# Side-chain edits in a minibinder against a Streptomyces canus pentapeptide repeat-containing protein

Target, a pentapeptide repeat-containing protein from Streptomyces canus (possibly a single domain of it): MRYAPAEPRPVPDRLPGTRVPGHTECLAHLADPDRAAYLAGLRPGADIDHRFTPFTHALLDALLDALRDPATGHPRLGSAWFEAATFERDAGFESATFKGDAWFRAATFERVAWFESATFECADRLGPLVCVGRVNLSGAVFGAPVTLSIAARRLECRRTRWSSTAEVRLRYATVDFSHAVFE

Starting 66-residue minibinder: GVTVEVEEDDDDDDEDIIIYDVIIRVTSAEDLDEGVKMAEEIMKEIRKKHKGKADIIESIIINPNQ

The predicted pose of the binder on its target:
Amino acid sequence: MRYAPAEPRPVPDRLPGTRVPGHTECLAHLADPDRAAYLAGLRPGADIDHRFTPFTHALLDALLDALRDPATGHPRLGSAWFEAATFERDAGFESATFKGDAWFRAATFERVAWFESATFECADRLGPLVCVGRVNLSGAVFGAPVTLSIAARRLECRRTRWSSTAEVRLRYATVDFSHAVFE
Amino acid sequence: GVTVEVEEDDDDDDEDIIIYDVIIRVTSAEDLDEGVKMAEEIMKEIRKKHKGKADIIESIIINPNQ
Repeated sequence: MRYAPAEPRPVPDRLPGTRVPGHTECLAHLADPDRAAYLAGLRPGADIDHRFTPFTHALLDALLDALRDPATGHPRLGSAWFEAATFERDAGFESATFKGDAWFRAATFERVAWFESATFECADRLGPLVCVGRVNLSGAVFGAPVTLSIAARRLECRRTRWSSTAEVRLRYATVDFSHAVFE
Repeated sequence: GVTVEVEEDDDDDDEDIIIYDVIIRVTSAEDLDEGVKMAEEIMKEIRKKHKGKADIIESIIINPNQ
């Protein structure tokens, strides 16, 4: 079944990040006490929406720490919307579980996007995204049909586990799929 | 099974830009690694032949229930 394309809309070069509920600023631009209060209110499994948000390495780490599942010691997210977000330096999503959407459409990664051992339970799409360096999905688990669209220097997919169909579209990248498992 | 298909884009208005689709279709984990390696060799040959004038889109289609 073909999806109807979304209605095209002009997108300014720099849209403001999605406002945090109850505030006029995105997560990156909140005053420190407001950011701390928002993060303290998050629980593992929460849905989050940080589209168009410029993440420093430290900001992303703080967000994922706030979503840490005490049972596993790793981040657990519901639906996570990072459309058009930017990630400075390395972006560390290692061992994160995405229970719902994992929306990285138009996201930009400055160096390495670490998704090692991440789990994507229901996501149907990852990208199209641009990573200046390397995307590391080694050990990642894909629980549903998925399309990955990645422009990067390299894609690491060692020991990935695939429960259903997938399409992986690559530009410019070398790729490593050694030891993949189809479940 | 594994198949690797190579499609050259029919852009007859631009002889200096050649676009290739390299399409890998696999149904098993053994085939996936093999298919990626086969495609890698093909892409190396394309890049050599065209000395950087070729652009390559690689599509890996995984269908583990077939």

The site spanned the strands and loops between Trp162 and Phe182 of the target, so every residue numbered 162 or higher below is the target's, and the rest are the binder's. The binder's third strand paired with the target backbone at Ala166, Val168 and Leu170, while its helix lay against Val175, Phe177 and Phe182.

All structures and outcomes were computed, and no binding was measured. Each mutant was built from and compared with the reference, meaning the best design up to that point.

## 1. Ile56Leu, Ile57Val and Pro64Ala

In the binder's third strand, Ile56 grazed target Leu170, Arg171 and Tyr172, and Ile57 rested against Arg171. Pro64, in the following loop, met Ser164, Thr165 and Phe182. The mutant was predicted to bind far worse and could not be placed reliably on the target. Losing the rigid proline ring may have loosened the end of the strand, but no edit was isolated.

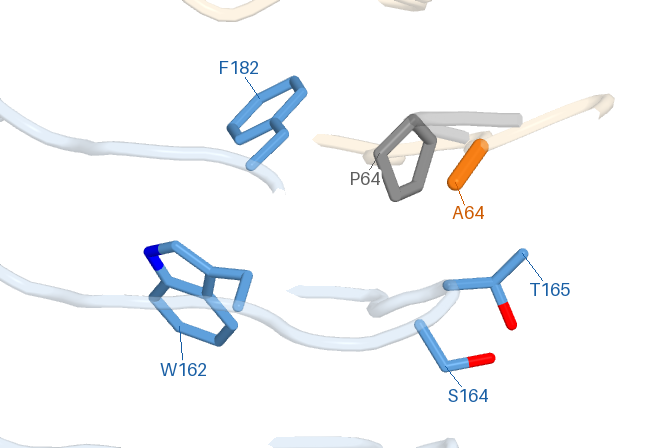
Pro64Ala near Trp162, Ser164, Thr165 and Phe182, with the old side chain gray, the new one orange and target residues blue. In every panel, a dashed line is a polar contact in that particular model; only those that persist from model to model count as bonds in the text.

## 2. Ile62Thr

Ile62 lay against target Trp162, Ala166 and Phe182 and made a backbone hydrogen bond with Ala166. This edit alone was predicted to destabilize the complex severely, leaving no dependable binding mode. Threonine keeps the branched shape that suits a strand but is smaller and polar, which suggested that this aromatic patch needed a substantial nonpolar partner.

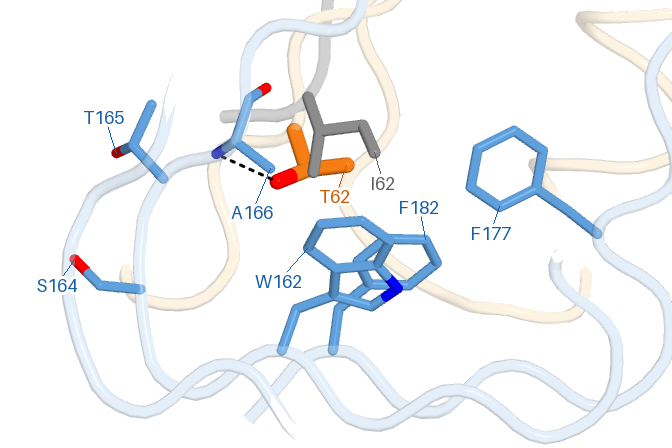
Ile62Thr with target Trp162, Ala166, Phe177 and Phe182.

## 3. Leu32Phe, Ile56Met and Ile62Asp

Leu32 reached from the helix to target Phe177 and Phe182, Ile56 skimmed Leu170 to Tyr172, and Ile62 met Trp162, Ala166 and Phe182. The mutant was expected to be a weaker binder, and it docked differently. Phe32 lay against Ala180 and Phe182, Met56 only brushed Tyr172, and Asp62 made no lasting contact. A carboxylate probably suited the nonpolar patch poorly, although the other edits may have contributed.

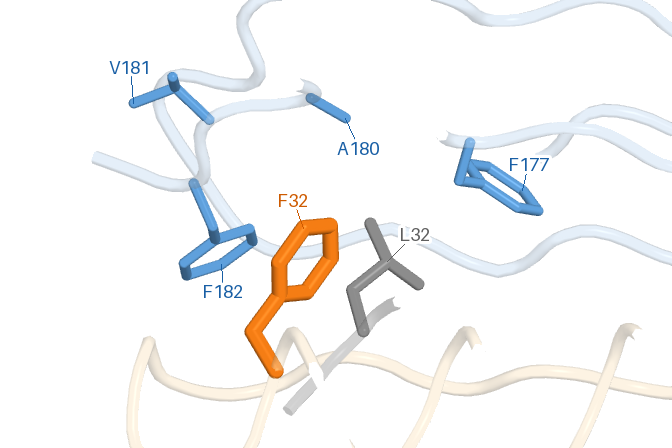
Leu32Phe with target Phe177, Ala180 and Phe182.

## 4. Asp9Gln, Asn63Lys and Gln66Asn

Asn63 closed the third strand against target Thr165, whereas the loop residues Asp9 and Gln66 had no regular partner. Much worse binding was predicted, and the binder's position became uncertain. The long, charged lysine was a plausible cause, since only that edit replaced an interface residue, but it was not tested alone.

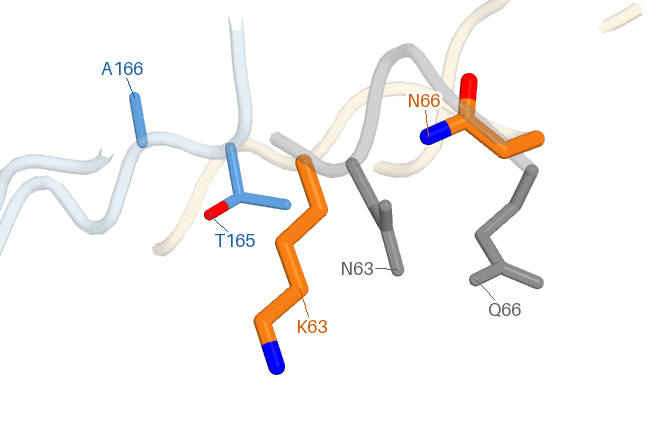
Asn63Lys and Gln66Asn near target Thr165 and Ala166.

## 5. Glu58Leu, Ile60His and Pro64Leu

Glu58 leaned on target Leu170 and hydrogen-bonded to its backbone. Ile60 paired with Val168 and touched Phe177, and Pro64 met Ser164, Thr165 and Phe182. Together the edits were predicted to destabilize the complex greatly, and no credible arrangement emerged. A polar histidine beside Phe177, or the loss of the proline, could have been responsible.

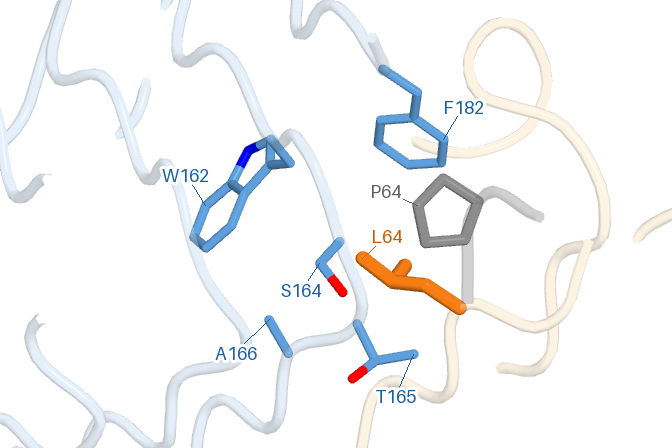
Pro64Leu, laid onto the reference pose, near target Trp162, Ser164, Thr165 and Phe182.

## 6. Leu32Met

Leu32 in the helix contacted target Phe177 and Phe182. Predicted binding was essentially unchanged, and the edit was not kept. Met32 reached the same rings, presumably because a flexible nonpolar chain of similar volume could fill the space that leucine had occupied.

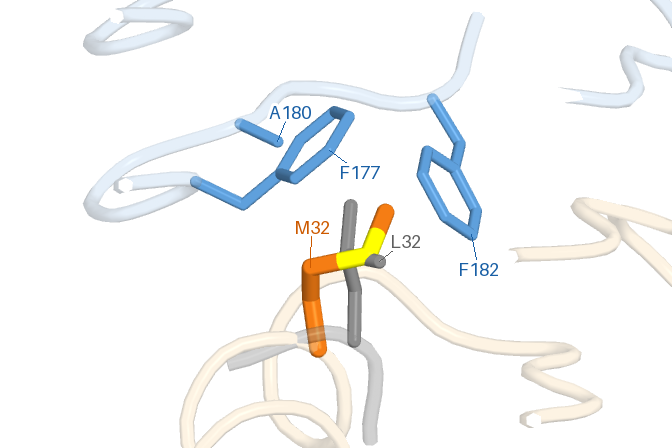
Leu32Met with target Phe177, Ala180 and Phe182.

## 7. Leu32Ile, Asp33Glu and Ile57Val

Leu32 sat against target Phe177 and Phe182, its neighbour Asp33 brushed Ser178, and Ile57 touched Arg171. This mutant was predicted to bind worse. Ile32 and Val57 kept their partners, while Glu33 had no steady one. Binder Ala29 gained Ala180, but Val26 lost Phe182, Ile62 lost Trp162, and Glu58 no longer nestled against Leu170. Isoleucine branches close to the backbone and may have shifted the helix, though its effect was not separated from the others.

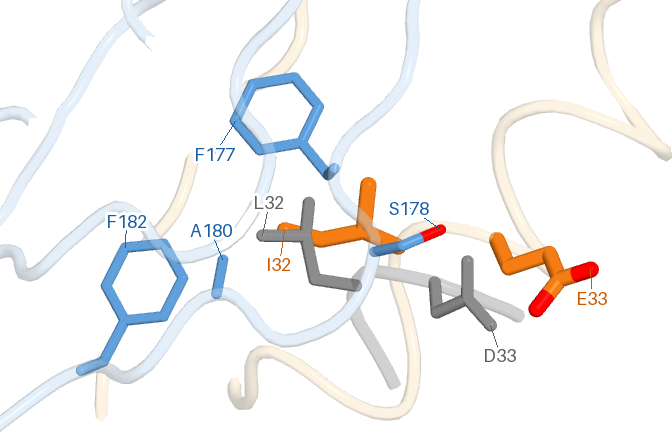
Leu32Ile and Asp33Glu with target Phe177, Ser178 and Phe182.

## 8. Asp55Asn

Asp55, early in the third strand, made only glancing contact with target Tyr172. The mutant was expected to be a much weaker binder. Asn55 grazed the same residue, so the contacts did not explain the result. The edit removed a negative charge while preserving shape, and attraction to the nearby target Arg171 may have mattered.

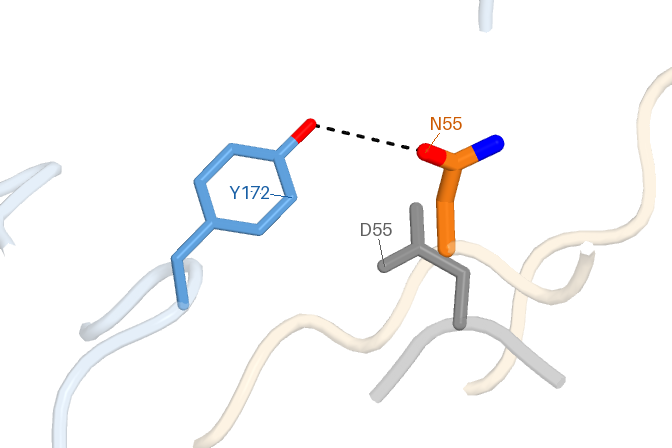
Asp55Asn beside target Tyr172.

## 9. Ile61Phe

Ile61, in the third strand, rested against target Glu167. The edit was predicted to stabilize the complex, and this mutant became the reference. Phe61 kept the same partner, its broad ring perhaps covering more of the glutamate's aliphatic stem. The helix also settled differently: Ala29 gained Ala180 and Asp33 engaged Ser178, while Val26, in the second strand, lost Phe182.

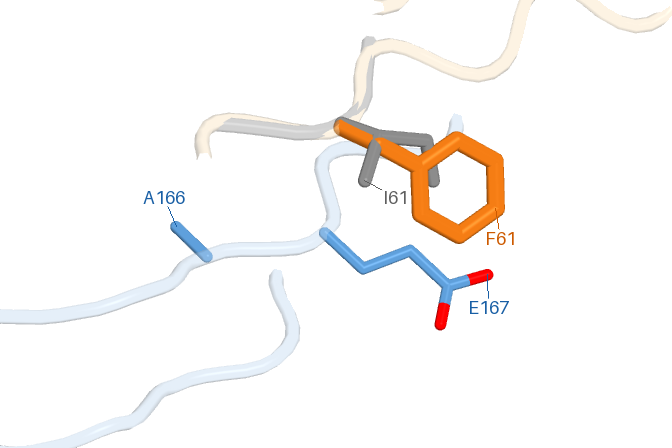
Ile61Phe with target Ala166 and Glu167.

## 10. Thr27Met, Ser59Phe and Gln66Asn

Thr27, in a loop, skimmed target Phe182, Ser59 lightly touched Val168 and Arg169, and Gln66 had no consistent partner. Predicted binding was far worse. Phe59 reached Arg169, but Met27 and Asn66 held no contact, and the helix lost its contacts from Ala29 to Ala180, Asp33 to Ser178 and Val36 to Phe177. The local gain apparently did not offset the loosened helix, for which no single edit could be blamed.

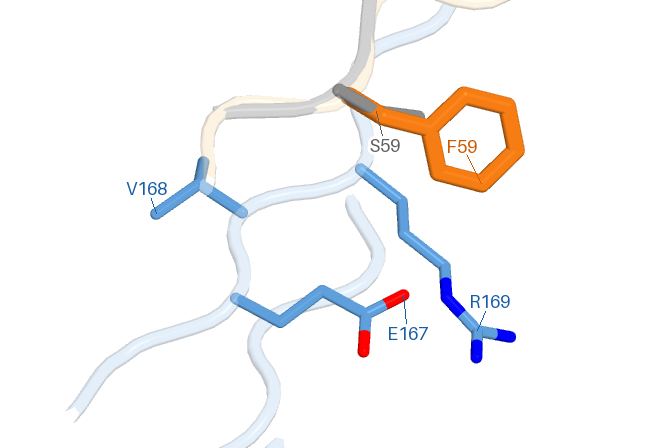
Ser59Phe with target Glu167, Val168 and Arg169.

## 11. Ala54Val

Ala54 lay in the third strand without any persistent target contact. The edit was predicted to destabilize the complex markedly. Val54 did not reach the target either, yet Ala29 lost Ala180 and Asp33 lost Ser178. The cause was unclear, but the added bulk may have disturbed the binder's own packing and displaced its helix.

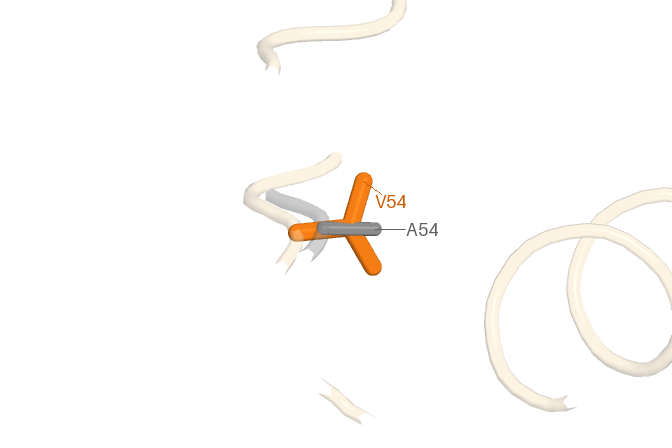
Ala54Val, with no target residue close enough to be drawn.

## 12. Glu58Asp, Phe61Tyr and Ile62Gly

Along the third strand, Glu58 met target Leu170, Phe61 met Glu167, and Ile62 met Trp162, Ala166 and Phe182. A far weaker binder was expected, with no trustworthy placement on the target. Glycine removes the side chain at position 62 and favors strands poorly. Given the result for Ile62Thr, that may have sufficed, leaving the other edits hard to judge.

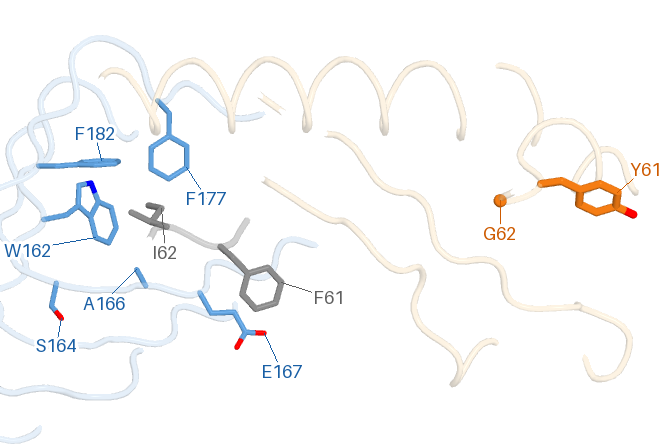
Ile62Gly and Phe61Tyr, laid onto the reference pose, near target Trp162, Ala166, Glu167 and Phe182.

## 13. Asp33Glu

In the reference, Asp33 of the helix lay against target Ser178. The mutant was predicted to bind about equally well and was not adopted. Glu33 kept both the contact and the charge, so this polar spot seemed to tolerate an extra methylene.

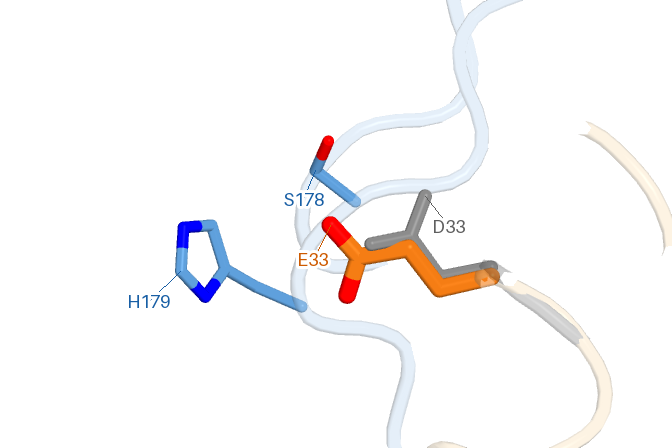
Asp33Glu with target Ser178 and His179.

## 14. Glu58Ala

Glu58 engaged target Leu170 through both packing and a backbone hydrogen bond. Its truncation was predicted to destabilize the complex substantially. Ala58 retained the hydrogen bond but lost the packing, while Ala29 lost Phe182 and Asp33 lost Ser178. Backbone pairing alone appeared insufficient, and the glutamate's methylenes had probably been covering the leucine.

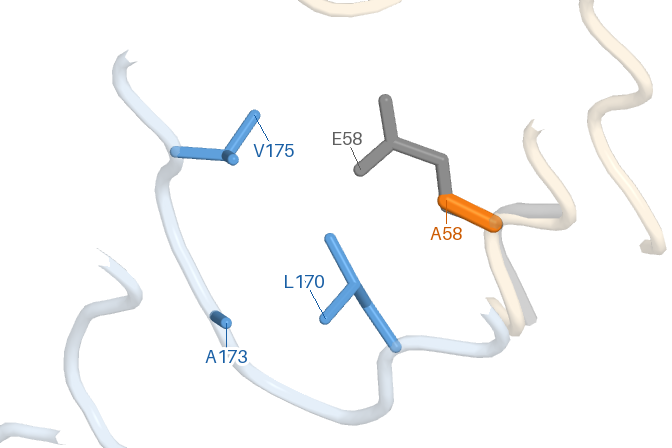
Glu58Ala with target Leu170, Ala173 and Val175.

## 15. Leu32Phe

Leu32 still lay between the helix and target Phe177 and Phe182. With phenylalanine there, the binder was predicted to bind far worse. Phe32 kept both partners and added Ala180, but Ala29 lost Ala180 and Phe182, and Asp33 lost Ser178. The rigid ring probably propped the helix away from the target, as the similarly nonpolar but slimmer methionine had not.

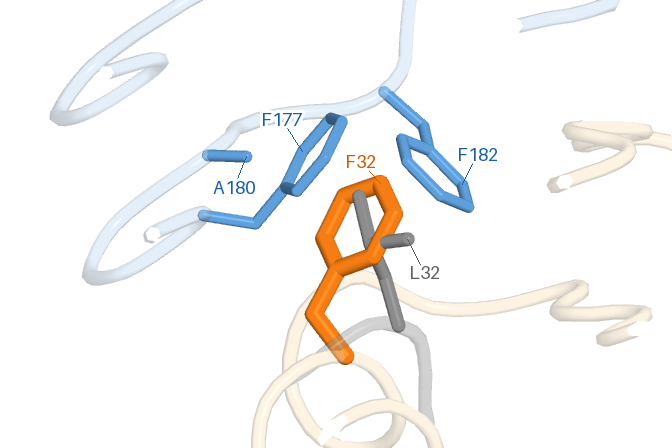
Leu32Phe with target Phe177, Ala180 and Phe182.

## 16. Asp33Glu, Glu58Leu and Ser59Ile

Asp33 touched target Ser178, Glu58 paired with and leaned on Leu170, and Ser59 grazed Val168 and Arg169. This mutant was expected to be a stronger binder and became the reference. Glu33 and Leu58 preserved the earlier contacts, and Ile59 lay along Arg169. Binder Glu40 gained a hydrogen bond to the backbone of Val175, while Pro64 lost Thr165.

Because Asp33Glu alone had been neutral, the gain probably arose in the strand, though the two edits there were not separated. Leucine offers Leu170 a fully nonpolar partner, and isoleucine favors strands and can cover an arginine's stem. The loss in mutant 5, which also carried Leu58, therefore more likely reflected its other edits.

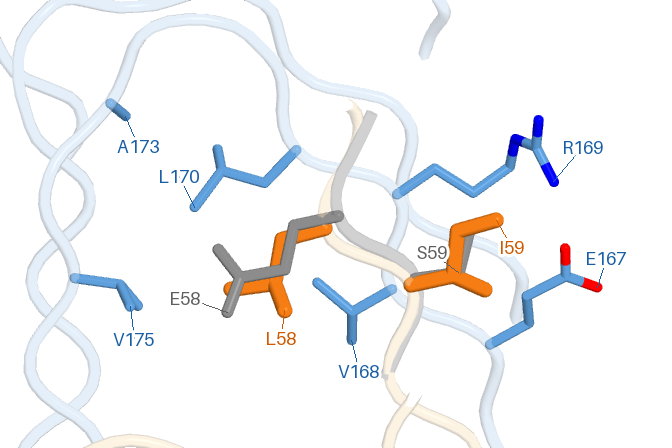
Glu58Leu and Ser59Ile with target Val168, Arg169, Leu170 and Val175.

## 17. Ser28Thr, Lys51Asn and Ile57Leu

Of the two loop residues, Ser28 brushed target Phe182 and Lys51 had no stable contact; Ile57 rested against Arg171. The edits were predicted to leave the complex about as stable, and the reference was retained. Thr28 and Asn51 behaved like their predecessors, whereas Leu57 turned to Arg169. Binder Val36 picked up Val175, and Glu40 picked up Thr174. Exchanging one arginine stem for another may have been a roughly even trade.

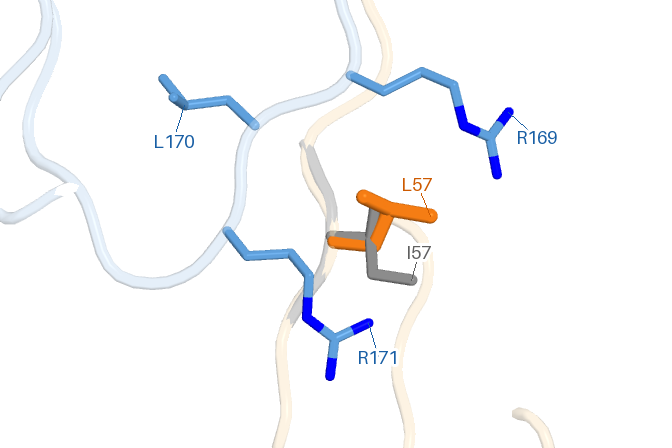
Ile57Leu with target Arg169, Leu170 and Arg171.

## What the target favors

The best design was mutant 16, which carried Asp33Glu, Glu58Leu, Ser59Ile and Ile61Phe. It was predicted to bind far better than the starting design, with a confidently modelled interface.

Final sequence: GVTVEVEEDDDDDDEDIIIYDVIIRVTSAEDLEEGVKMAEEIMKEIRKKHKGKADIILIIFINPNQ

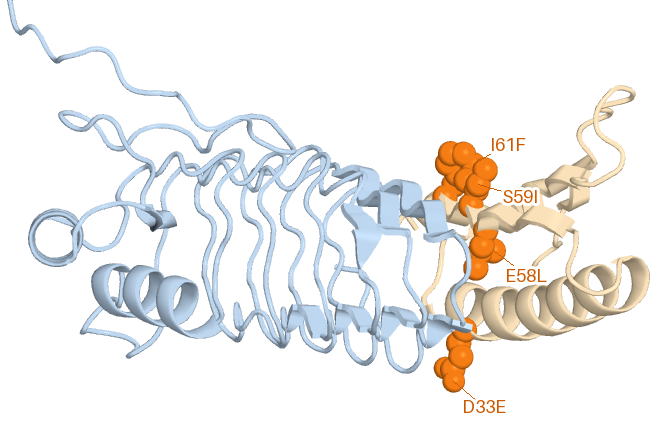
The final complex, with the target pale blue, the binder pale orange and the side chains that differ from the start as orange spheres.

The predictions favored a binder strand whose positions 58, 60 and 62 paired with the backbone of target Leu170, Val168 and Ala166 and also supplied nonpolar bulk. Leu58 covered Leu170, Ile60 met Phe177, and Ile62 met Trp162 and Phe182, with Pro64 completing that patch. On the strand's other face, Ile57, Ile59 and Phe61 lay against Arg171, Arg169 and Glu167, so even charged target residues offered useful surface to hydrophobic side chains. An acid was favored at position 55, where aspartate formed a salt bridge with Arg171 in the final model.

The helix appeared to need a close fit, with small Ala29 against Ala180 and Phe182, leucine or methionine at position 32, and Val36 against Phe177. Either acid served at position 33 beside Ser178, and Glu40 reached the backbone of Val175.

The predictions argued against a small or polar residue at binder position 62, alanine at 58, asparagine at 55, valine at 54 and phenylalanine at 32. Replacing Ile60, Asn63 or Pro64 also accompanied large predicted losses, though only alongside other edits. Added bulk was favored only where the helix stayed seated on the target.